A proline, the first of two in a row, sits at the start of a short helix on the mRNA interferase HigB from Chitinophagaceae. It marks one end of a largely helical site, addressed here by a nanobody. All structures and binding outcomes below come from computational prediction, and none has been measured in an assay.

Target sequence: MRVISRGPIVDFGTKHPPAVIPLNDWYNKILQATCSNFSELKEVYRTCDYIGDDRYVFNIGGNNYRLVAIIKFKNRCLYVRGVLTHTEYDAHNKNGTLITM

Starting nanobody: QVQLQESGGGLVQAGESLRLSCAASGGLSGVKMLGWFRQAPGKEREFVASIIYRDGDTYAMDFVKGRFTISRDNSKNTLYLQMNSLKPEDTAVYYCAAFFGRDDVSGVVFTLYWGQGTQVTVSS

Modelled complex:
């Protein structure tokens, strides 16, 4: 699956060094993935969820980080919308702003 | 390609201090960060502390904050970890690491280079 773009991931890992290895692991798994739907995606990366409006969330480094992406399965493209700490994600979820990312 | 060599590990008593060194050779062009990881027997390698190469900003995990200090000698390409108030749970192999953020098509966001590691053993 193609990942667009790497910039937010690099920036987050630079500010949050403990995320570096988990983000590399996530990135490698997603690049190798040939998923046509959410059910197949969960087989590749078990700790992911659908959050609406083509948006998906991935747990990175256990409970510490969240990556939010738009996934167009037909195009095999994943668009990174942000990488968040657990606290930042909870704030967005409480405000209903995850779908605006 | 960068090469990293750790030194300064050993056997110490709880409450004592050690200073680890990491000599970098082969160039640091494009490096984003230098850091320390550790791996205890039967556990996964965990991040300890880092320093941003360009501006020297440091980051340390809460479990070592106030006890461990990361620094570097700009003139010698040497990274240090000053470890104070050591505890038995700090027993691990300590690894120096260099982080490169590259637009590589090989399937990684960060390219990491590792040293061979140095053993730190803290007895009670």
């Amino acid at each position: 699956m193609r990942v667009i773009s790497r910039g937010p991931i690099v920036d987050f890992g630079t500010k949050h060094p403990p995320a570096v290895i988990p983000l590399n692991d996530w990135y490698n798994k997603i690049l190798q993935a040939t998923c046509s739907n959410f059910s197949e995606l969960k087989e590749v990366y078990r700790t992911c969820d659908y959050i609406g409006d083509d948006r998906y969330v991935f747990n990175i480094g256990g409970n510490n980080y969240r990556l939010v992406a738009i996934i167009k399965f037909k195009n095999r493209c994943l668009y990174v919308r942000g990488v968040l700490t657990h606290t930042e994600y909870d704030a967005h979820n409480k405000n209903g702003t995850l779908i605006t990312m | 390609q960068v090469q990293l060599q750790e030194s300064g590990g050993g056997l110490v008593q709880a409450g004592e201090s050690l200073r680890l060194s990491c000599a970098a050779s082969g160039g640091l062009s494009g490096v984003k960060m230098l850091g320390w990881f550790r791996q205890a027997p039967g556990k996964e390698r965990e991040f300890v502390a880092s320093i941003i190469y360009r501006d020297g900003d440091t980051y340390a995990m809460d479990f070592v904050k106030g006890r461990f200090t990361i620094s570097r000698d700009n003139s010698k390409n040497t990274l240090y970890l000053q470890m104070n108030s050591l505890k038995p749970e700090d027993t691990a192999v300590y690894y120096c690491a260099a982080f490169f953020g590259r637009d590589d098509v090989s399937g990684v966001v960060f390219t990491l280079y590792w040293g061979q590691g140095t053993q730190v053993t803290v007895s009670s």

Numbering is sequential along each chain and follows no antibody scheme. That proline is the target's P17, which together with P18 meets the nanobody's framework, CDR1 and CDR2. CDR3 runs along the target's helices, reaching R6, I9, V10, V20, N24 and Y27.

## Design 1: V109D and F110E

In CDR3, V109 rests on the target's I9, V10 and Y27, and F110 on I9, V10, G13, V20 and N24. Both make backbone hydrogen bonds to N24. Carrying V109D and F110E, the modelled complex appears far less stable than the starting one. No reliable binding mode emerges, probably because carboxylates are costly to bury against a mostly nonpolar surface.

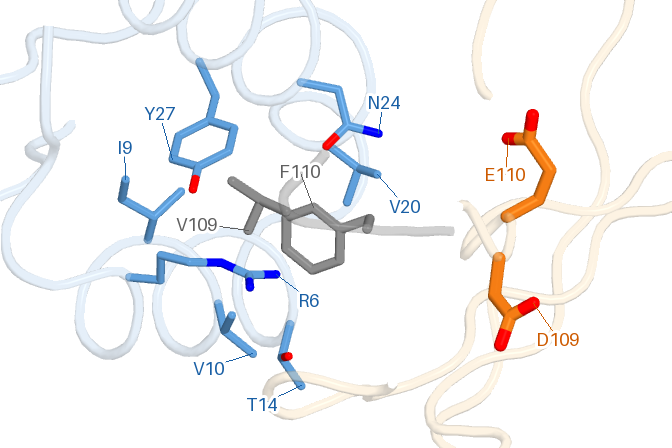
V109D and F110E overlaid on the earlier pose near target I9, V10, N24 and Y27, with old side chains gray, new ones orange and target residues blue. Each close-up shows one of several predicted models, with close polar atoms joined by dashes; only those that persist from model to model count as bonds in the text.

## Design 2: S50N and F110Y

S50N changes a CDR2 serine lying against the target's P17, while F110Y adds a hydroxyl to the ring over V10 and V20. For predicted binding, the pair is very harmful. Again the model cannot place the binder with confidence. Crowding at P17 or a buried hydroxyl could each be responsible.

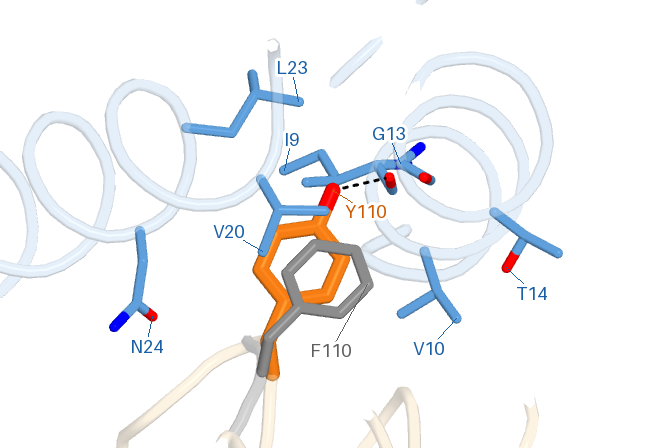
F110Y beside target I9, V10, G13, V20 and N24.

## Design 3: V109N

V109N alone alters the valine that meets the target's I9, V10 and Y27. The variant is predicted to perform worse than the starting design. Asparagine only grazes R6 and V10, and the backbone bonds from binder positions 109 and 110 to N24 disappear. A polar amide apparently cannot hold this hydrophobic patch.

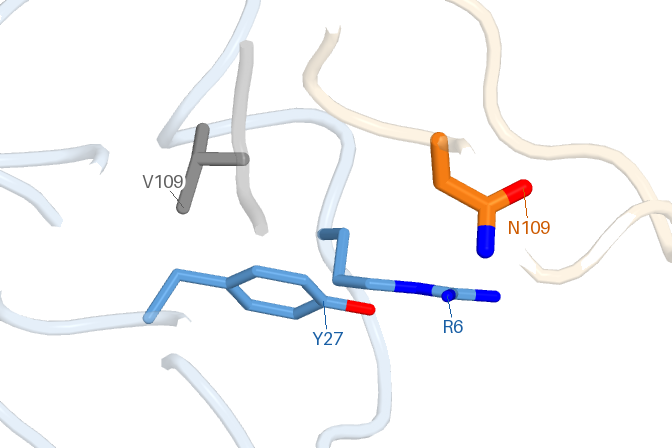
V109N near target R6 and Y27, with the old binder overlaid on the new pose.

## Design 4: G107S

G107 in CDR3 only brushes the target's Y27, N28 and L31. Following G107S, the binder is expected to bind more tightly, and this becomes the best design so far. S107 makes a backbone hydrogen bond to N28, although F110 loses its packing against N24 and L112 against V20. The bond does not persist in later models, so a less flexible loop may be the better explanation.

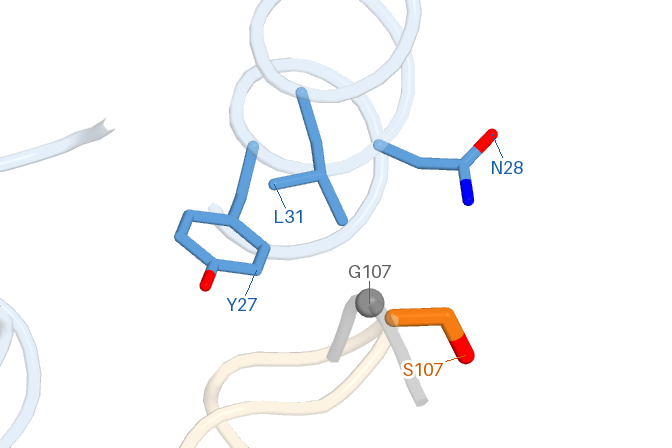
G107S beside target Y27, N28 and L31.

## Design 5: R102P

R102, also in CDR3, makes glancing contact with the target's R6 and V10. Carrying R102P, the complex appears more stable in the model, and the mutation is kept alongside G107S. Proline settles against both residues, while the backbone bonds from the binder's D103 and D104 to R6 are lost. It plausibly helps by stiffening the loop and removing a positive charge next to R6.

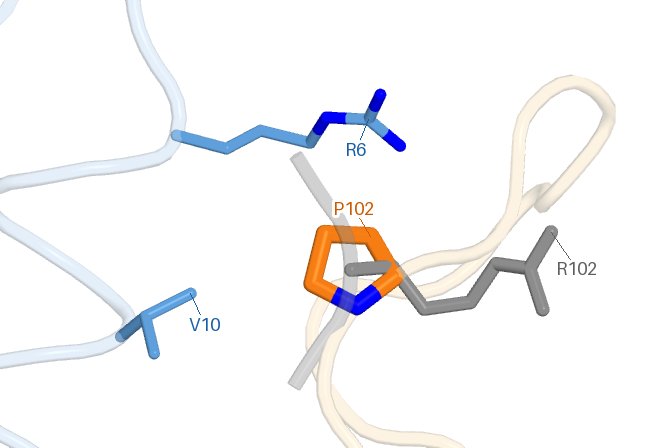
R102P with target R6 and V10.

## Design 6: V109S and F110L

Here V109 still covers the target's I9, V10 and Y27, and F110 covers V10, G13, V20 and N24. Together, V109S and F110L are very harmful to predicted binding. Serine hardly reaches R6 and Y27, leucine shifts to I9 and N24, and neither keeps its backbone bond to N24. Given V109N, the polar residue at 109 is a likely culprit, though leucine may contribute.

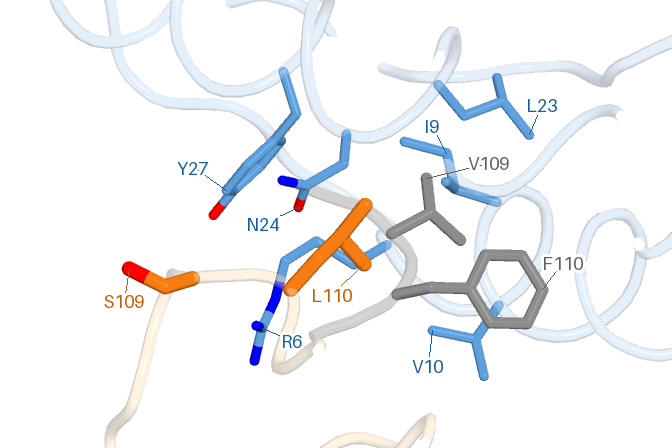
V109S and F110L near target I9, V10, N24 and Y27, with the old binder overlaid on the new pose.

## Design 7: S50K and L112V

S50 sits against the target's P17, and CDR3's L112 skims V20, I21 and N24. The S50K and L112V variant is predicted to perform far worse than the best design so far. Lysine keeps P17 and hydrogen-bonds to the backbone of T14 and K15, while valine just grazes V20. However, the binder's M33, F37 and Y59 lose their hold on T14, I21 and P17, respectively. The long lysine may disturb that face, but the shorter valine could share the blame.

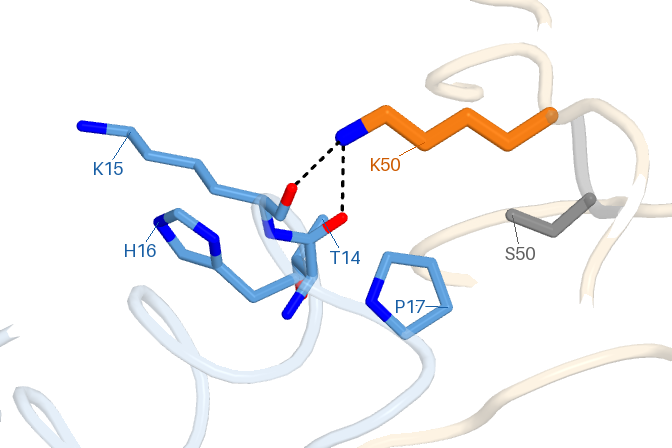
S50K beside target T14, K15, H16 and P17.

## Design 8: V109I and F110M

V109I enlarges the side chain on the target's I9, V10 and Y27, and F110M replaces the ring over V10, G13, V20 and N24. With both, the binder is expected to bind more tightly, making this the best design so far. Isoleucine keeps valine's contacts and adds L23, while methionine lies against T14 and V20. Both retain their backbone bonds to N24, and the backbone of D103 and S106 now bonds to the target's R6. The pair probably fits the hydrophobic surface better, though neither mutation can be credited alone.

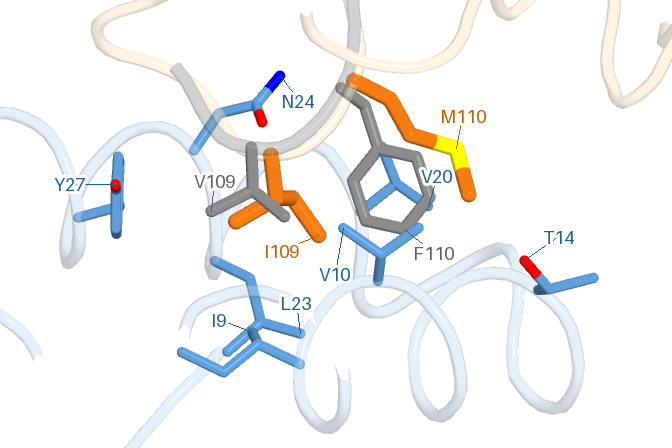
V109I and F110M among target I9, V10, T14, V20, L23, N24 and Y27.

## Design 9: S107P

S107 now only skirts the target's N24, Y27, N28 and L31. Carrying S107P, the modelled complex appears about as stable as the best design so far, so serine stays. Proline makes the same light contacts, and the binder's D104, V108 and I109 gain contacts with R6. This fits the idea that replacing glycine matters more than having a hydroxyl.

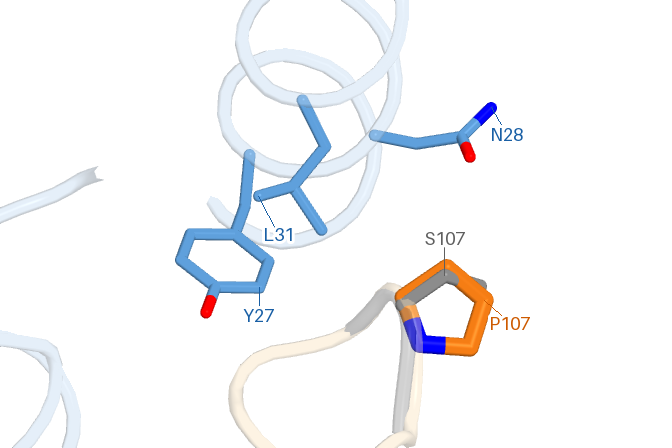
S107P beside target Y27, N28 and L31.

## Design 10: I52S

I52 in CDR2 makes marginal contact with the target's T14. For predicted binding, I52S is essentially inconsequential, and it is not kept. Serine finds no lasting partner, which suggests that the isoleucine contributes little.

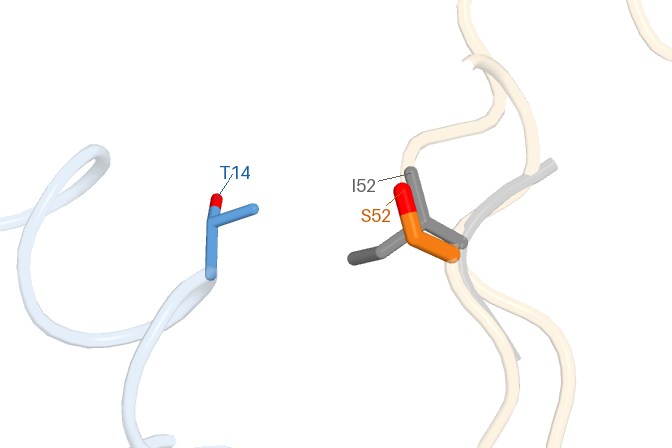
I52S near target T14.

## Design 11: V105P

V105 lies in CDR3 without any consistent target contact. The V105P variant is predicted to perform far worse than the best design so far. Proline finds no partner either, and the flanking D103 and S106 lose their backbone bonds to the target's R6. Its ring probably forces a loop shape that suits the site poorly.

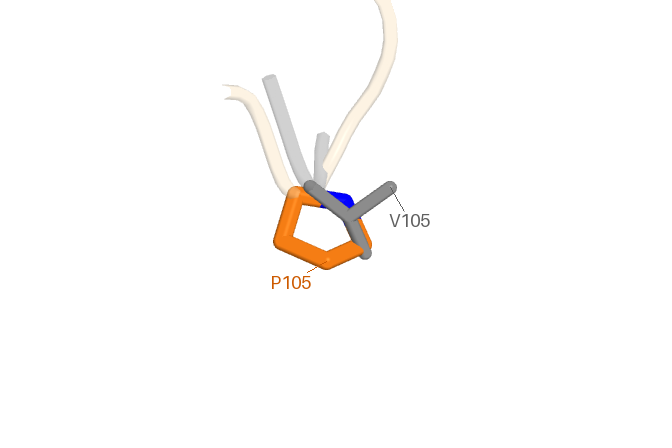
V105P, with no target residue close enough to be drawn.

## Design 12: T111Y

T111, next to M110, has no regular contact with the target. Following T111Y, the binder is expected to bind far less tightly. Tyrosine also stays clear of the target. I109 picks up R6, but S106 loses its bond to R6 and M110 slips off T14. These shifts hardly explain so large a drop, and the bulky ring may disturb the loop itself.

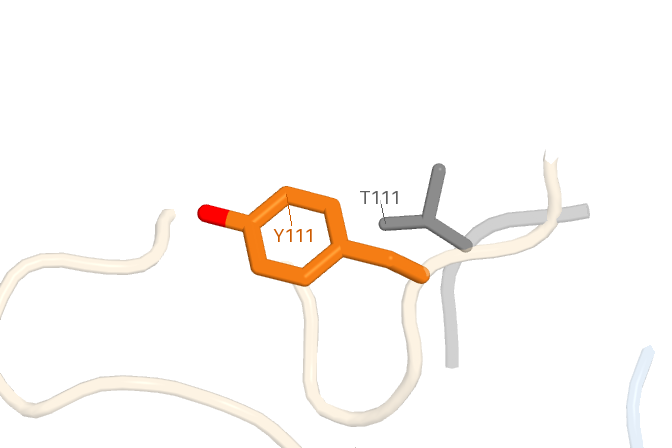
T111Y, with no target residue near enough to show.

## Design 13: K32R

K32 in CDR1 leans on the target's V10. Carrying K32R, the complex appears about as stable in the model, and lysine is retained. Arginine keeps that contact, and the binder's I52 moves onto T14. Either long aliphatic stem presumably serves against the valine.

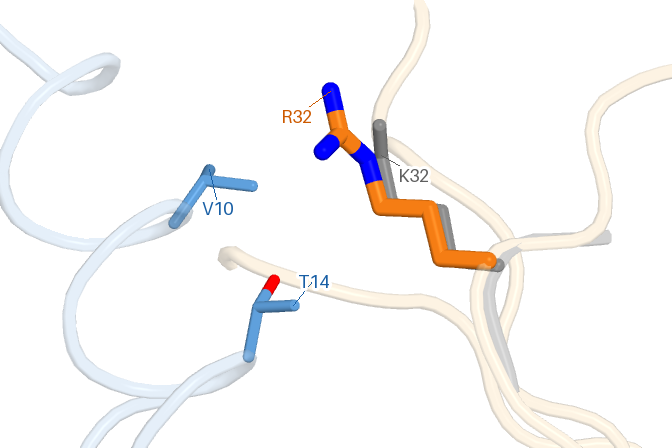
K32R with target V10 and T14.

## Design 14: F99E

F99, near the start of CDR3, lies against the target's V20. For predicted binding, F99E is very harmful. Glutamate turns to T14 and hydrogen-bonds with it, and D104 gains a salt bridge to R6. Meanwhile the binder's M33, F37 and S50 lose T14, I21 and P17, respectively. The new polar bonds apparently cannot repay the lost nonpolar packing.

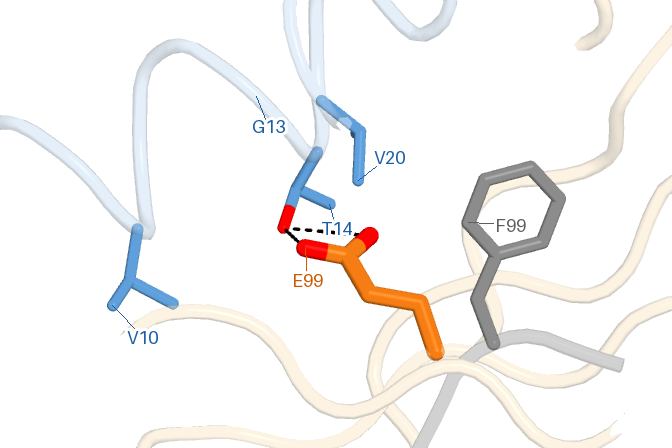
F99E among target V10, G13, T14 and V20.

## Design 15: V108P

V108 in CDR3 rests against the target's N24. The V108P variant is predicted to perform far worse than the best design so far. Proline still meets N24, but the loop's backbone bonds rearrange: D103 and S106 release R6, D104 takes it up, and V105 bonds to Y27. Strain in the loop is a plausible cause.

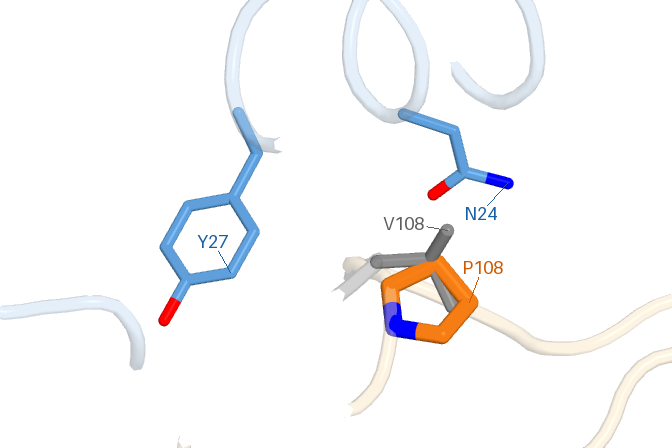
V108P beside target N24 and Y27.

## Design 16: M33R and S107P

M33 in CDR1 touches the target's T14 and P17, while S107 lies loosely beside N24, Y27, N28 and L31. Following M33R and S107P, the binder is expected to bind about as tightly as the best design so far, and neither is kept. Arginine holds P17 and hydrogen-bonds to the T14 backbone, proline meets N28, and the binder's S50 loses P17. Since S107P alone changes little, arginine seems tolerated at 33.

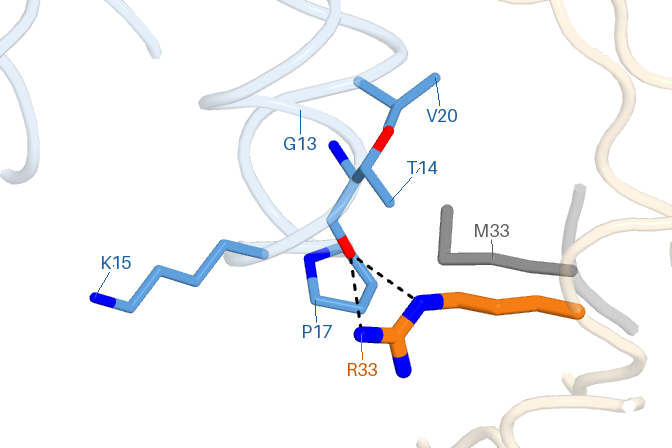
M33R near target T14, K15 and P17.

## What the target wants

The best design overall is design 8, which carries R102P, G107S, V109I and F110M. It is predicted to bind far better than the start, with a confidently modelled interface.

Final nanobody: QVQLQESGGGLVQAGESLRLSCAASGGLSGVKMLGWFRQAPGKEREFVASIIYRDGDTYAMDFVKGRFTISRDNSKNTLYLQMNSLKPEDTAVYYCAAFFGPDDVSSVIMTLYWGQGTQVTVSS

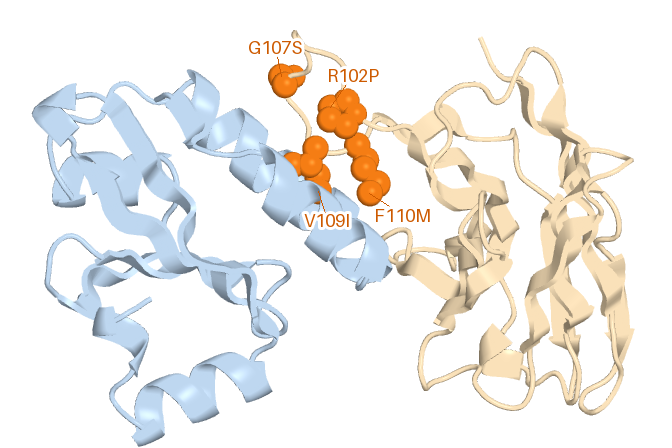
The final complex, with the target pale blue, the binder pale orange and the side chains that differ from the start as orange spheres.

The predictions favor hydrophobic side chains at binder positions 109 and 110, with their backbone bonded to the target's N24. The best pair tried is isoleucine against I9, V10, L23 and Y27 with methionine against T14 and V20. They also favor keeping F99 on V20, proline at 102 against R6 and V10, and serine or proline over glycine at 107.

The rest of the modelled interface sets the binder's M33, F47, S50, Y59 and M61 around the target's P17 and P18, and F37, L112 and W114 against I21. Positions 32, 33 and 52 tolerate the changes tried, whereas both designs with a larger residue at 50 fare badly, each with a second mutation.

The predictions argue against polar residues at 109, glutamate at 99, proline at 105 or 108, and tyrosine at 111. They favor close nonpolar packing and a well-shaped CDR3 over extra hydrogen bonds gained at the expense of either.